# Nanobody edits against an MBL fold hydrolase

Target, an MBL fold hydrolase from unclassified Flavobacteriales: MMKIKSFTFNPFQENTYIIYNSKKECLIIDPGCYTNEEEKKLYDFVKKNKLNPIKIINTHCHIDHILGNQFVSKTWKIDLHIHINEIEQLNNSENIAKIYGLDEYKPSPKPTHFIRENQKIQLGSYNFKILFTPGHSPGHICLYNEVDNFIISGDVIFKNSIGRTDLPGGDYNTLINSITEKILPINESLKIYAGHGPSTILKDEKETNPFLK

Starting nanobody, numbered sequentially along the chain: EVQVVESGGGLVQPGGSLRLSCAASGFPSGYPPFAFAWYRQAPGNQHERVAIIYRSGYTKYRDSVKGRFTISRDNAKNTGYLQMNSLKSEDTAVYYCATVGATKGERPRLGTYWGQGTQVTVSS

Here is the predicted structure of the unmutated complex.
Amino acid sequence: MMKIKSFTFNPFQENTYIIYNSKKECLIIDPGCYTNEEEKKLYDFVKKNKLNPIKIINTHCHIDHILGNQFVSKTWKIDLHIHINEIEQLNNSENIAKIYGLDEYKPSPKPTHFIRENQKIQLGSYNFKILFTPGHSPGHICLYNEVDNFIISGDVIFKNSIGRTDLPGGDYNTLINSITEKILPINESLKIYAGHGPSTILKDEKETNPFLK
Amino acid sequence: EVQVVESGGGLVQPGGSLRLSCAASGFPSGYPPFAFAWYRQAPGNQHERVAIIYRSGYTKYRDSVKGRFTISRDNAKNTGYLQMNSLKSEDTAVYYCATVGATKGERPRLGTYWGQGTQVTVSS
């Protein structure tokens, strides 16, 4: 049975996800651990549950979603997977960290793999379809599991909100098109695990989200 | 355009207190500055960051001011504060407020926006 663990880390209150199977293999998505205490929290959970991390995946490479990439990469000797359109953000991450005053930022390793639209990422017998959902950032991706009908959506859609598009590389019309074409057609019982804030359900967001009306 | 204005500096004796204020404007409605930071510069020295507070409430202090200075913010007023207690002569400097955020407009710019500084002098 597949399980999802979330942690909220760093001054941006970013959600990091660990998705793991009964064989203890796990994906670490958007590791945002920043302080030594946050790194220890993630470490202790992985060790206590005897998990074996196999990949780092970033939904996008804004600073809050990559703060823990180096820690995870070095600790478990696993590689970073991103969409190629995030490479400029990643390469600029040290400058962004300086702007935000994030003195403890450990620079992310370079990606070894580029994720493509409609690619499938496997976790044992489970798989995730990659949805290409730009707009919040130019290379944003979501991880969609069809069987259990849930999505790791990063900063595309939130409970009663959507990702901001006013930072460099953002575009409002692109984000709305991504949501309309890639997210809204999915089964309405879709559970949404966002990059910030609480999880939600697509049906609720169709009814109440002011940005989707 | 972003405007950052400091106030509250002055002359104080060792052991005294001052409260600095940092008023910020020009950030998008509903998006107060992501962070307020206080820097200081004494003559002949480089800028050093004294404290930072993020929108989430997370704070970090320079070791030399821990326990004496408290940074805070009021998001409704887009204002940051630095309460400085138990002041020492080595705290004498021009204090600068820096705010972090993206500007309004067609081409928003993420950056650090600085005030012009307020003098703090600690002397008997």
């Amino acid at each position: 049975m597949m399980k999802i663990k979330s942690f909220t880390f760093n001054p941006f209150q970013e959600n990091t996800y660990i998705i793991y199977n009964s064989k203890k293999e796990c994906l670490i998505i958007d590791p945002g651990c920043y302080t030594n205490e946050e790194e220890k929290k993630l470490y202790d959970f992985v060790k206590k549950n005897k998990l074996n991390p196999i990949k780092i995946i970033n939904t996008h490479c804004h600073i809050d979603h990559i703060l823990g990439n180096q820690f995870v990469s070095k600790t478990w000797k696993i590689d970073l997977h991103i969409h190629i359109n995030e490479i400029e953000q990643l390469n600029n991450s040290e400058n962004i960290a300086k702007i935000y005053g994030l003195d403890e930022y450990k620079p992310s390793p370079k990606p070894t793999h580029f994720i493509r639209e409609n690619q499938k990422i496997q976790l044992g017998s489970y798989n995730f379809k990659i949805l290409f959902t730009p707009g919040h950032s130019p290379g944003h991706i979501c991880l969609y599991n069809e069987v259990d009908n849930f999505i790791i959506s990063g900063d595309v859609i939130f409970k009663n909100s959507i990702g901001r598009t006013d930072l460099p590389g953002g575009d409002y019309n692109t984000l709305i098109n991504s949501i309309t074409e890639k997210i809204l057609p999915i089964n309405e019982s879709l559970k949404i695990y966002a990059g910030h804030g609480p999880s939600t359900i697509l049906k609720d967001e169709k009814e109440t989200n002011p940005f989707l009306k | 355009e972003v405007q950052v204005v400091e106030s509250g500096g002055g002359l104080v004796q060792p052991g005294g207190s001052l409260r600095l204020s940092c008023a910020a404007s020009g950030f998008p409605s509903g998006y107060p500055p992501f962070a307020f930071a206080w820097y200081r510069q004494a003559p002949g020295n480089q800028h050093e960051r004294v404290a930072i507070i993020y929108r989430s409430g997370y704070t970090k202090y320079r070791d030399s001011v821990k326990g004496r200075f408290t940074i805070s913010r009021d998001n409704a007023k887009n204002t940051g504060y630095l309460q400085m207690n138990s002041l020492k002569s080595e705290d004498t400097a021009v204090y600068y407020c820096a705010t972090v955020g993206a500007t309004k407009g067609e081409r928003p710019r993420l950056g650090t926006y600085w005030g012009q500084g307020t003098q703090v002098t600690v002397s008997s």

Every structure and binding outcome described here was computed rather than measured.

## The CDRs around target Tyr100

The first mutant combined Phe34His in CDR1 with Ala102Val in CDR3. Phe34 had rested against target Phe12 and Tyr100, while Ala102 grazed target Arg164, Asp166 and Leu167. By the model, the mutant was more likely to bind than the starting design, and it became the reference. His34 lost target Phe12 but kept Tyr100 and hydrogen-bonded to Arg164, whereas Val102 remained peripheral. The new bond may have helped, though neither edit was tested alone.

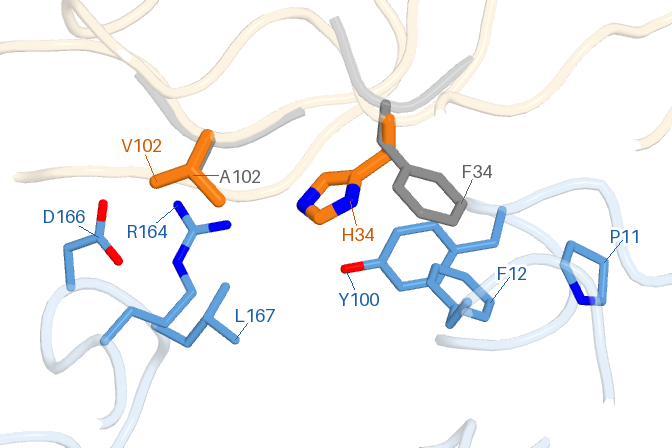
Phe34His and Ala102Val near target Tyr100, Arg164 and Asp166, with old side chains gray, new ones orange and target residues blue. The close-ups each come from a single predicted structure, whose polar contacts are dashed; the discussion ignores those that don't recur across predictions.

Tyr54Met came with Gly111Phe. Tyr54, in CDR2, had lain against target Pro11 and Leu102 and hydrogen-bonded to the backbone of target Tyr100 and Gly101; Gly111, in CDR3, only brushed target Ile99. The pair was predicted to destabilize the complex greatly, and no reliable binding arrangement emerged. Methionine lacks tyrosine's ring and hydroxyl, but replacing a flexible glycine could also have strained CDR3.

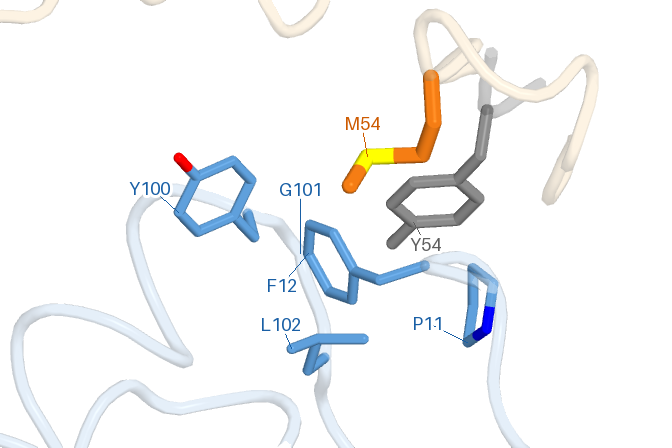
Tyr54Met beside target Pro11, Tyr100, Gly101 and Leu102.

Val100Met and Pro108Tyr both altered CDR3, where the valine had contacted target Ile99 and Tyr100 and the proline target Asp166. The model judged this mutant far less likely to bind and could not place it with confidence. Larger side chains may have crowded the interface, or the loop may have needed proline's rigidity.

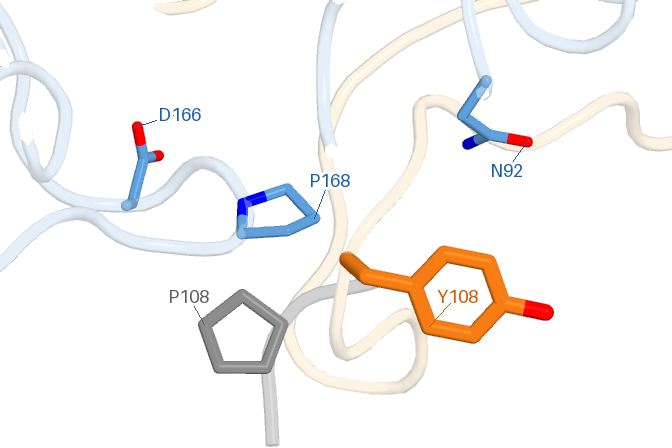
Pro108Tyr overlaid on the reference pose, near target Asp166 and Pro168.

## CDR2 and the surface around target Pro11

Tyr58Trp changed a CDR2 ring that had sat against target Pro11 and Thr35. This edit was predicted to stabilize the complex and was carried into the reference. Trp58 kept target Pro11 and met target Tyr34 in place of Thr35, suggesting that the broader indole found better nonpolar packing.

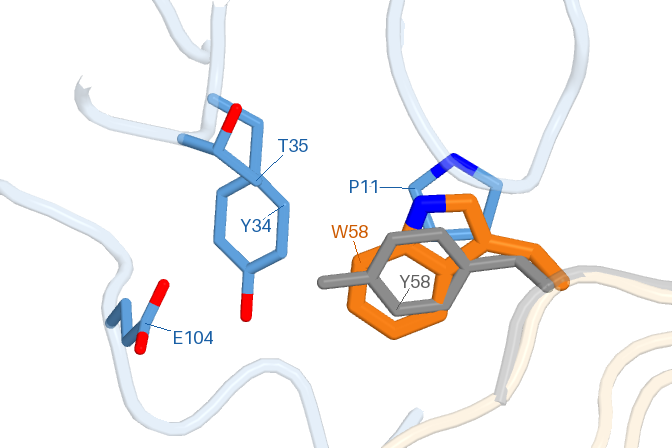
Tyr58Trp with target Pro11, Tyr34 and Thr35.

Next, Tyr54Leu was paired with Val100Trp. Tyr54 by now touched target Phe12 as well as its earlier partners, and Val100 still met target Ile99 and Tyr100. Binding became much less likely, by the model, with no dependable pose. Leucine cannot supply tyrosine's hydrogen bonds and tryptophan is far bulkier than valine, so either could have been responsible.

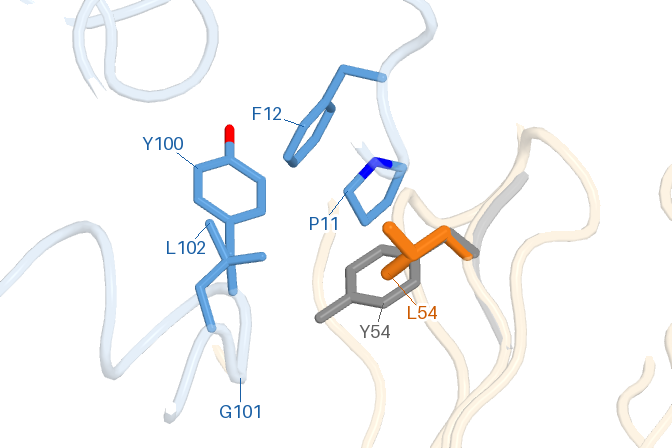
Tyr54Leu overlaid on the reference pose, near target Pro11, Phe12 and Tyr100.

Ser56Val and Gly111Tyr followed. Ser56, in CDR2, had hydrogen-bonded to the backbone of target Pro11 and touched target Gln13, while Gly111 skimmed target Ile99. Together the edits were predicted to destabilize the complex. Val56 retained the Gln13 contact but had no hydroxyl for the bond, a plausible cost, and Tyr111 gained no firmer hold than glycine.

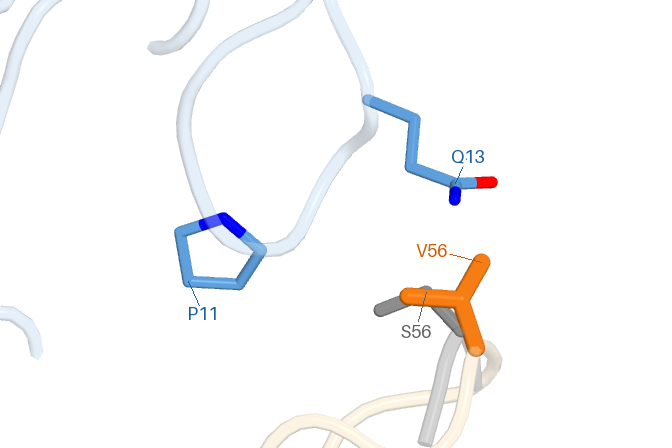
Ser56Val beside target Pro11 and Gln13.

Ile52Asn replaced a CDR2 residue in only marginal contact with target Tyr100 and Gly101. The mutant was far less likely to bind, by the model. The nanobody shifted, leaving Asn52 grazing only Gly101, and binder Arg49 and Thr112 lost their hydrogen bonds to the backbone of target Gly101 and Ile99, respectively. Isoleucine's nonpolar bulk probably supported the geometry that those contacts needed.

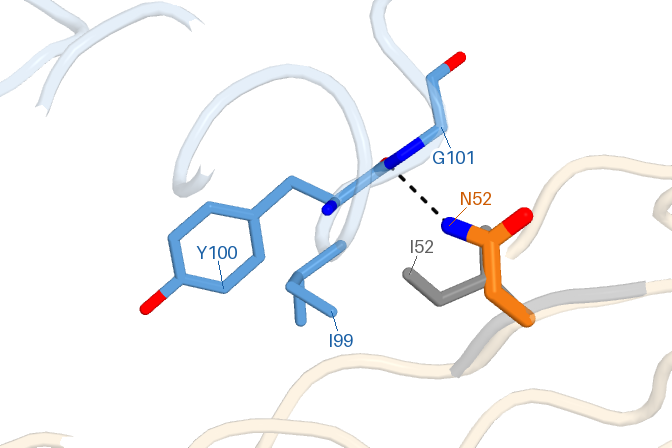
Ile52Asn near target Ile99, Tyr100 and Gly101, with the old binder overlaid on the new pose.

## The rings facing target Phe12

In CDR1, Pro28Thr accompanied His34Phe, a return to the starting residue. Pro28 had no consistent partner; His34 had touched target Tyr100 and bonded to target Arg164. The combination was predicted to stabilize the complex and became the reference, retaining Val102 and Trp58. Thr28 hydrogen-bonded to target Asp166, and Phe34 nestled against target Phe12, Tyr100, Arg164 and Leu167. Either the new bond or the wider packing could explain the gain, and histidine's bond was evidently dispensable here.

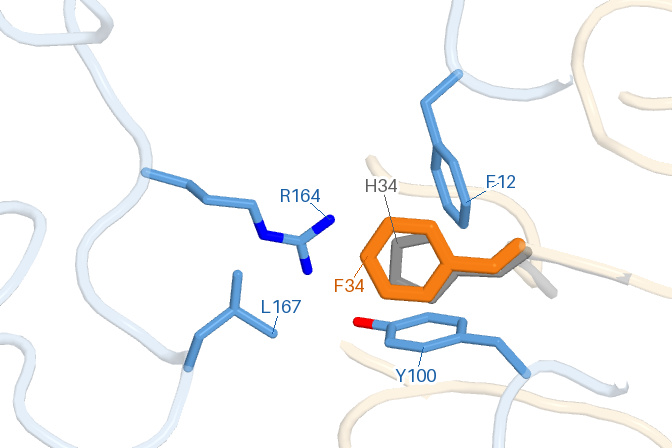
His34Phe among target Phe12, Tyr100, Arg164 and Leu167.

Tyr54Phe was tried with Glu106Pro. Tyr54 had supplied ring contacts and bonds to the target backbone, while Glu106 in CDR3 had no lasting contact. The model made this mutant much less likely to bind. Phe54 still met target Pro11, Phe12 and Leu102, but the bonds to Tyr100 and Gly101 disappeared. That loss may have mattered, as may proline's constraint on CDR3.

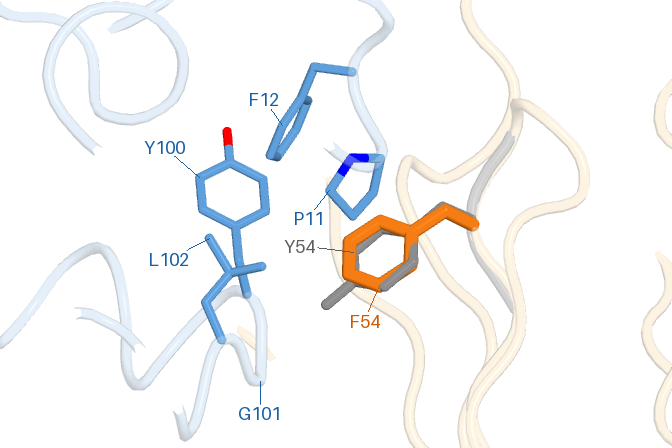
Tyr54Phe with target Pro11, Phe12, Tyr100 and Gly101.

Phe34Met and Ser56Asp replaced the ring beside target Phe12 and Tyr100 and the serine bonded to target Pro11. A large destabilization of the complex was predicted, and the nanobody's placement was uncertain. Aspartate cannot donate a hydrogen bond as serine does, and flexible methionine may have filled the ring's space poorly.

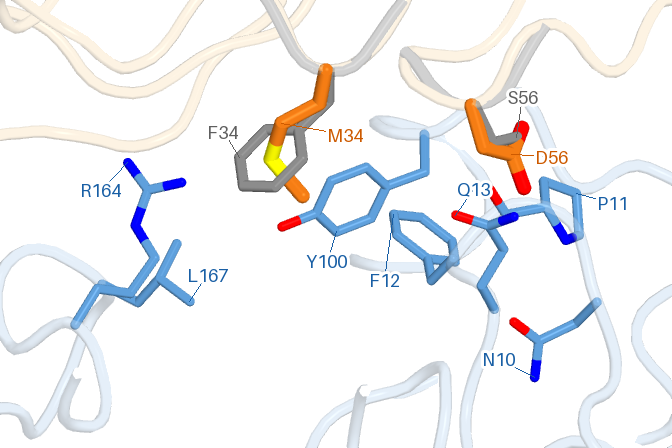
Phe34Met and Ser56Asp overlaid on the reference pose, near target Pro11, Phe12, Gln13 and Tyr100.

## Contacts from target Ile99 to Leu167

Thr112Ile edited the CDR3 residue that had hydrogen-bonded to the backbone of target Ile99. By the model, the mutant was less likely to bind. Ile112 leaned on Ile99 without the bond, so nonpolar contact apparently did not repay the lost hydroxyl.

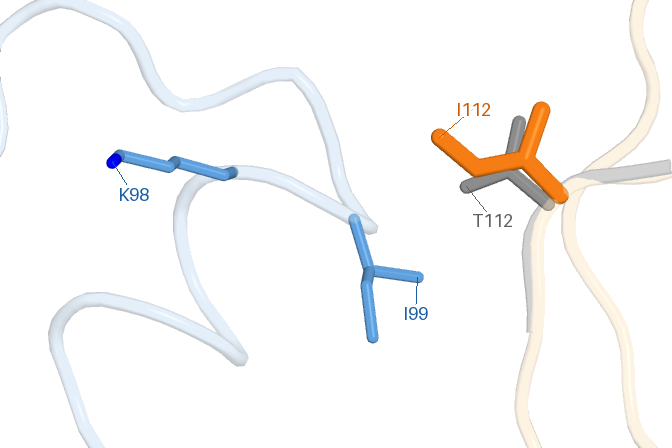
Thr112Ile beside target Lys98 and Ile99.

Ala35Leu was combined with Tyr54Phe. Ala35, in CDR1, had made no regular contact, and Tyr54 had bonded to target Tyr100 and Gly101. This mutant was about as likely to bind as the reference, by the model, and was not kept. Phe54 again held its packing without the bonds, while Leu35 reached target Tyr100. The added contact may have offset the loss, or the hydroxyl mattered less than the mutant with Glu106Pro suggested.

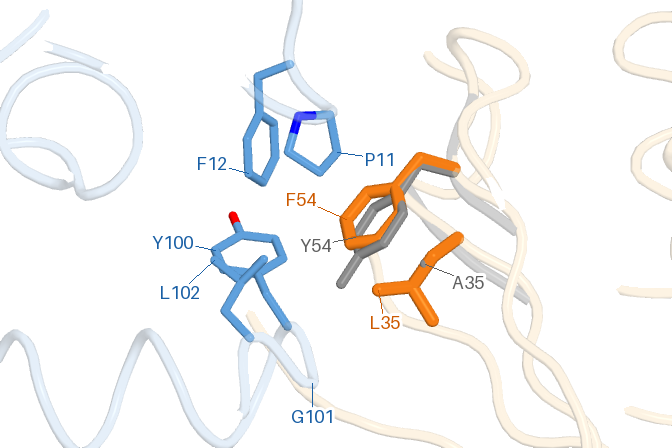
Tyr54Phe and Ala35Leu near target Phe12, Tyr100 and Leu102.

Phe34Leu and Trp58Tyr changed two rings, the first adjoining target Phe12, Tyr100, Arg164 and Leu167, the second target Pro11 and Tyr34. They were predicted to destabilize the complex severely. Leu34 kept only target Tyr100, and Tyr58 only target Pro11. Binder Thr28 lost its bond to target Asp166, and binder Val102 lost the contact it had by then formed there. The smaller side chains seemed to loosen the interface beyond their own sites.

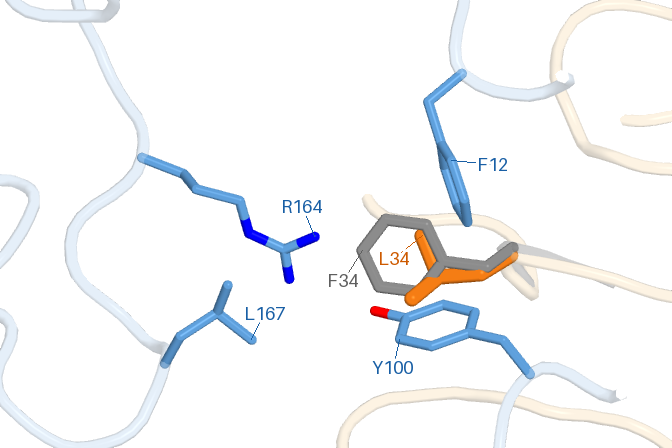
Phe34Leu with target Phe12, Tyr100, Arg164 and Leu167.

Phe34Met replaced the same CDR1 ring, this time alongside Leu110Asn in CDR3, where leucine had touched target Ile99, Tyr100 and Leu167. The model found the mutant less likely to bind. Met34 retained target Phe12 and Tyr100, and Asn110 met target Ile96, Ile99 and Tyr100, hydrogen-bonding to the last. At target Asp166, binder Tyr31 took over from Val102. Neither new residue reached target Leu167, and lost packing perhaps outweighed the added bond.

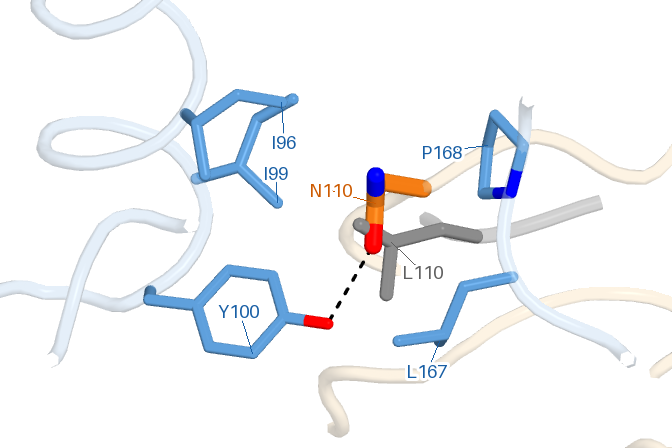
Leu110Asn among target Ile96, Ile99, Tyr100 and Leu167.

Tyr31Phe altered a CDR1 ring lying against target Arg164. The predicted stability of the complex was essentially unchanged, and the reference kept tyrosine. Phe31 made the same contact, implying that this hydroxyl contributed little.

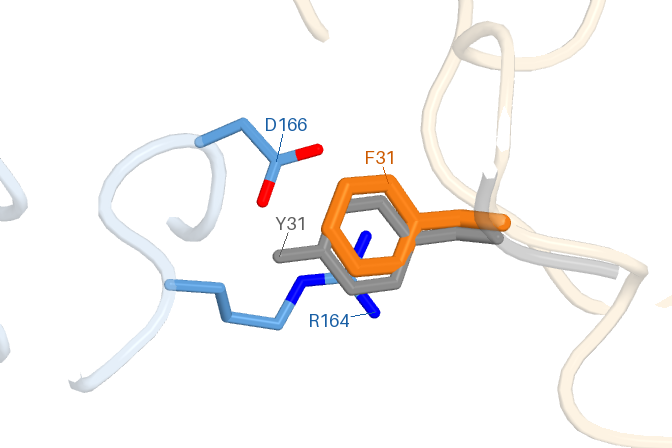
Tyr31Phe near target Arg164 and Asp166.

## The CDR2 rings and the end of CDR3

Tyr54Phe was then joined by Trp58Tyr. Both original rings had touched target Pro11, with Tyr54 also bonding to the target backbone and Trp58 reaching target Tyr34. The mutant was far less likely to bind, by the model, and gave no trustworthy pose. Losing the hydroxyl and the larger ring together may have weakened CDR2's hold too much.

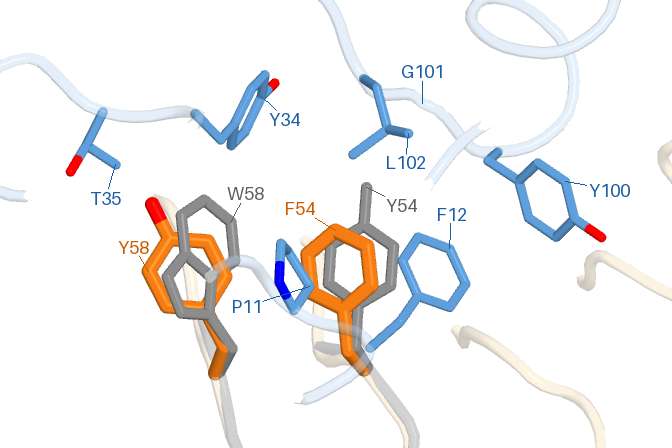
Tyr54Phe and Trp58Tyr overlaid on the reference pose, near target Pro11, Tyr34 and Tyr100.

Tyr54Leu and Leu110Asp changed two neighbors of target Tyr100, one bonded to its backbone and the other in nonpolar contact with it, Ile99 and Leu167. The edits were predicted to destabilize the complex sharply, leaving the binding mode unresolved. Besides the lost ring and bonds, burying aspartate's charge in a hydrophobic patch would probably have been costly.

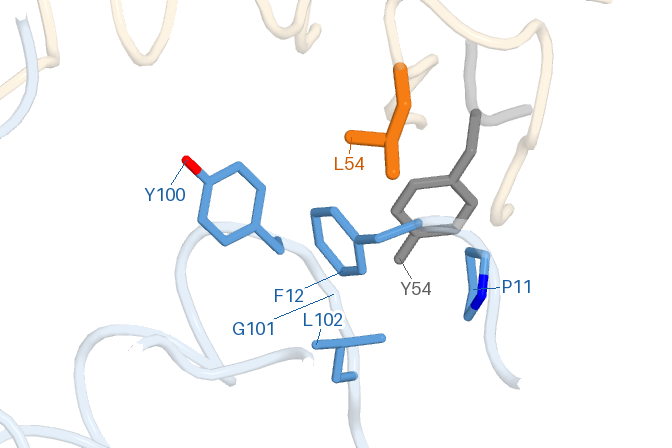
Tyr54Leu beside target Phe12, Tyr100, Gly101 and Leu102.

Trp58Tyr was paired with Thr112Ile. The tryptophan had covered target Pro11 and Tyr34, and the threonine had bonded to target Ile99. By the model, binding was much less likely, and no convincing pose formed. Tyr58 and Ile112 had each been the poorer choice in single-edit comparisons, so their costs plausibly accumulated.

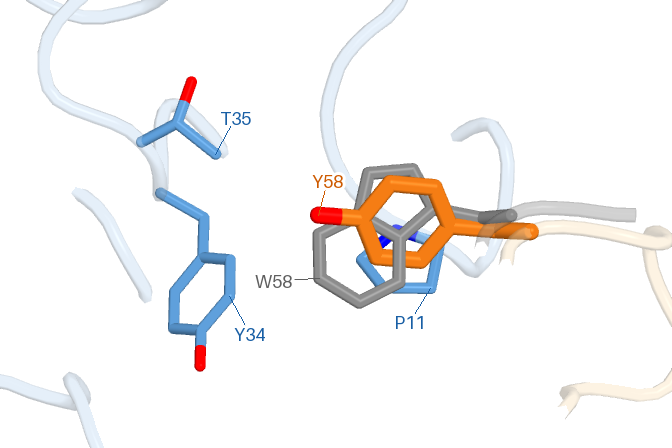
Trp58Tyr with target Pro11, Tyr34 and Thr35.

## The whole interface

The best design carried Pro28Thr, Tyr58Trp and Ala102Val, with Phe34 restored. By the model, it was far more likely to bind than the starting nanobody, and its interface was predicted with confidence.

Final sequence: EVQVVESGGGLVQPGGSLRLSCAASGFTSGYPPFAFAWYRQAPGNQHERVAIIYRSGWTKYRDSVKGRFTISRDNAKNTGYLQMNSLKSEDTAVYYCATVGVTKGERPRLGTYWGQGTQVTVSS

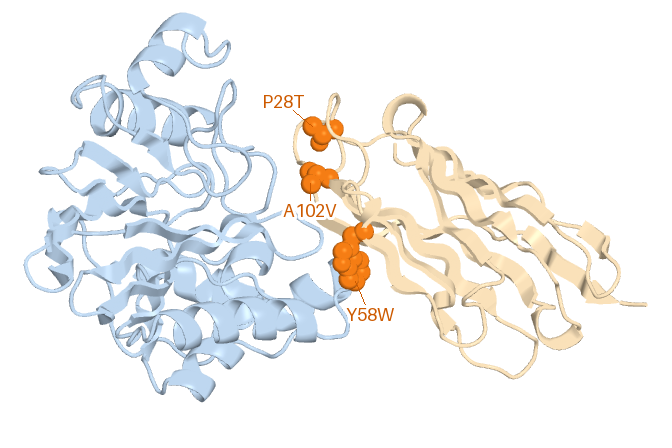
The final complex, with the target pale blue, the binder pale orange and side chains that differ from the start as orange spheres.

The predictions favored a binder with aromatic rings over the target's nonpolar surface: Phe34 against target Phe12 and Tyr100, Tyr54 against Pro11, Phe12 and Leu102, and Trp58 against Pro11 and Tyr34. Binder Val100 and Leu110 added hydrophobic contact with target Ile99 and Tyr100, and Ile52 appeared to support the pose. Small hydroxyl side chains suited binder positions 28, 56 and 112, although only Thr112 was tested alone. Binder Arg49 and Lys60 formed salt bridges with target Asp103 and Glu104 but were never varied.

The predictions disfavored polar asparagine at binder position 52 and loss of the hydroxyl at 112. Paired edits argued, less directly, against nonaromatic residues at 34 or 54, extra bulk at 100, 108 or 111, and polar or charged residues at 110. Removing a tyrosine hydroxyl was tolerated at 31, but at 54 only in the mutant that also carried Leu35.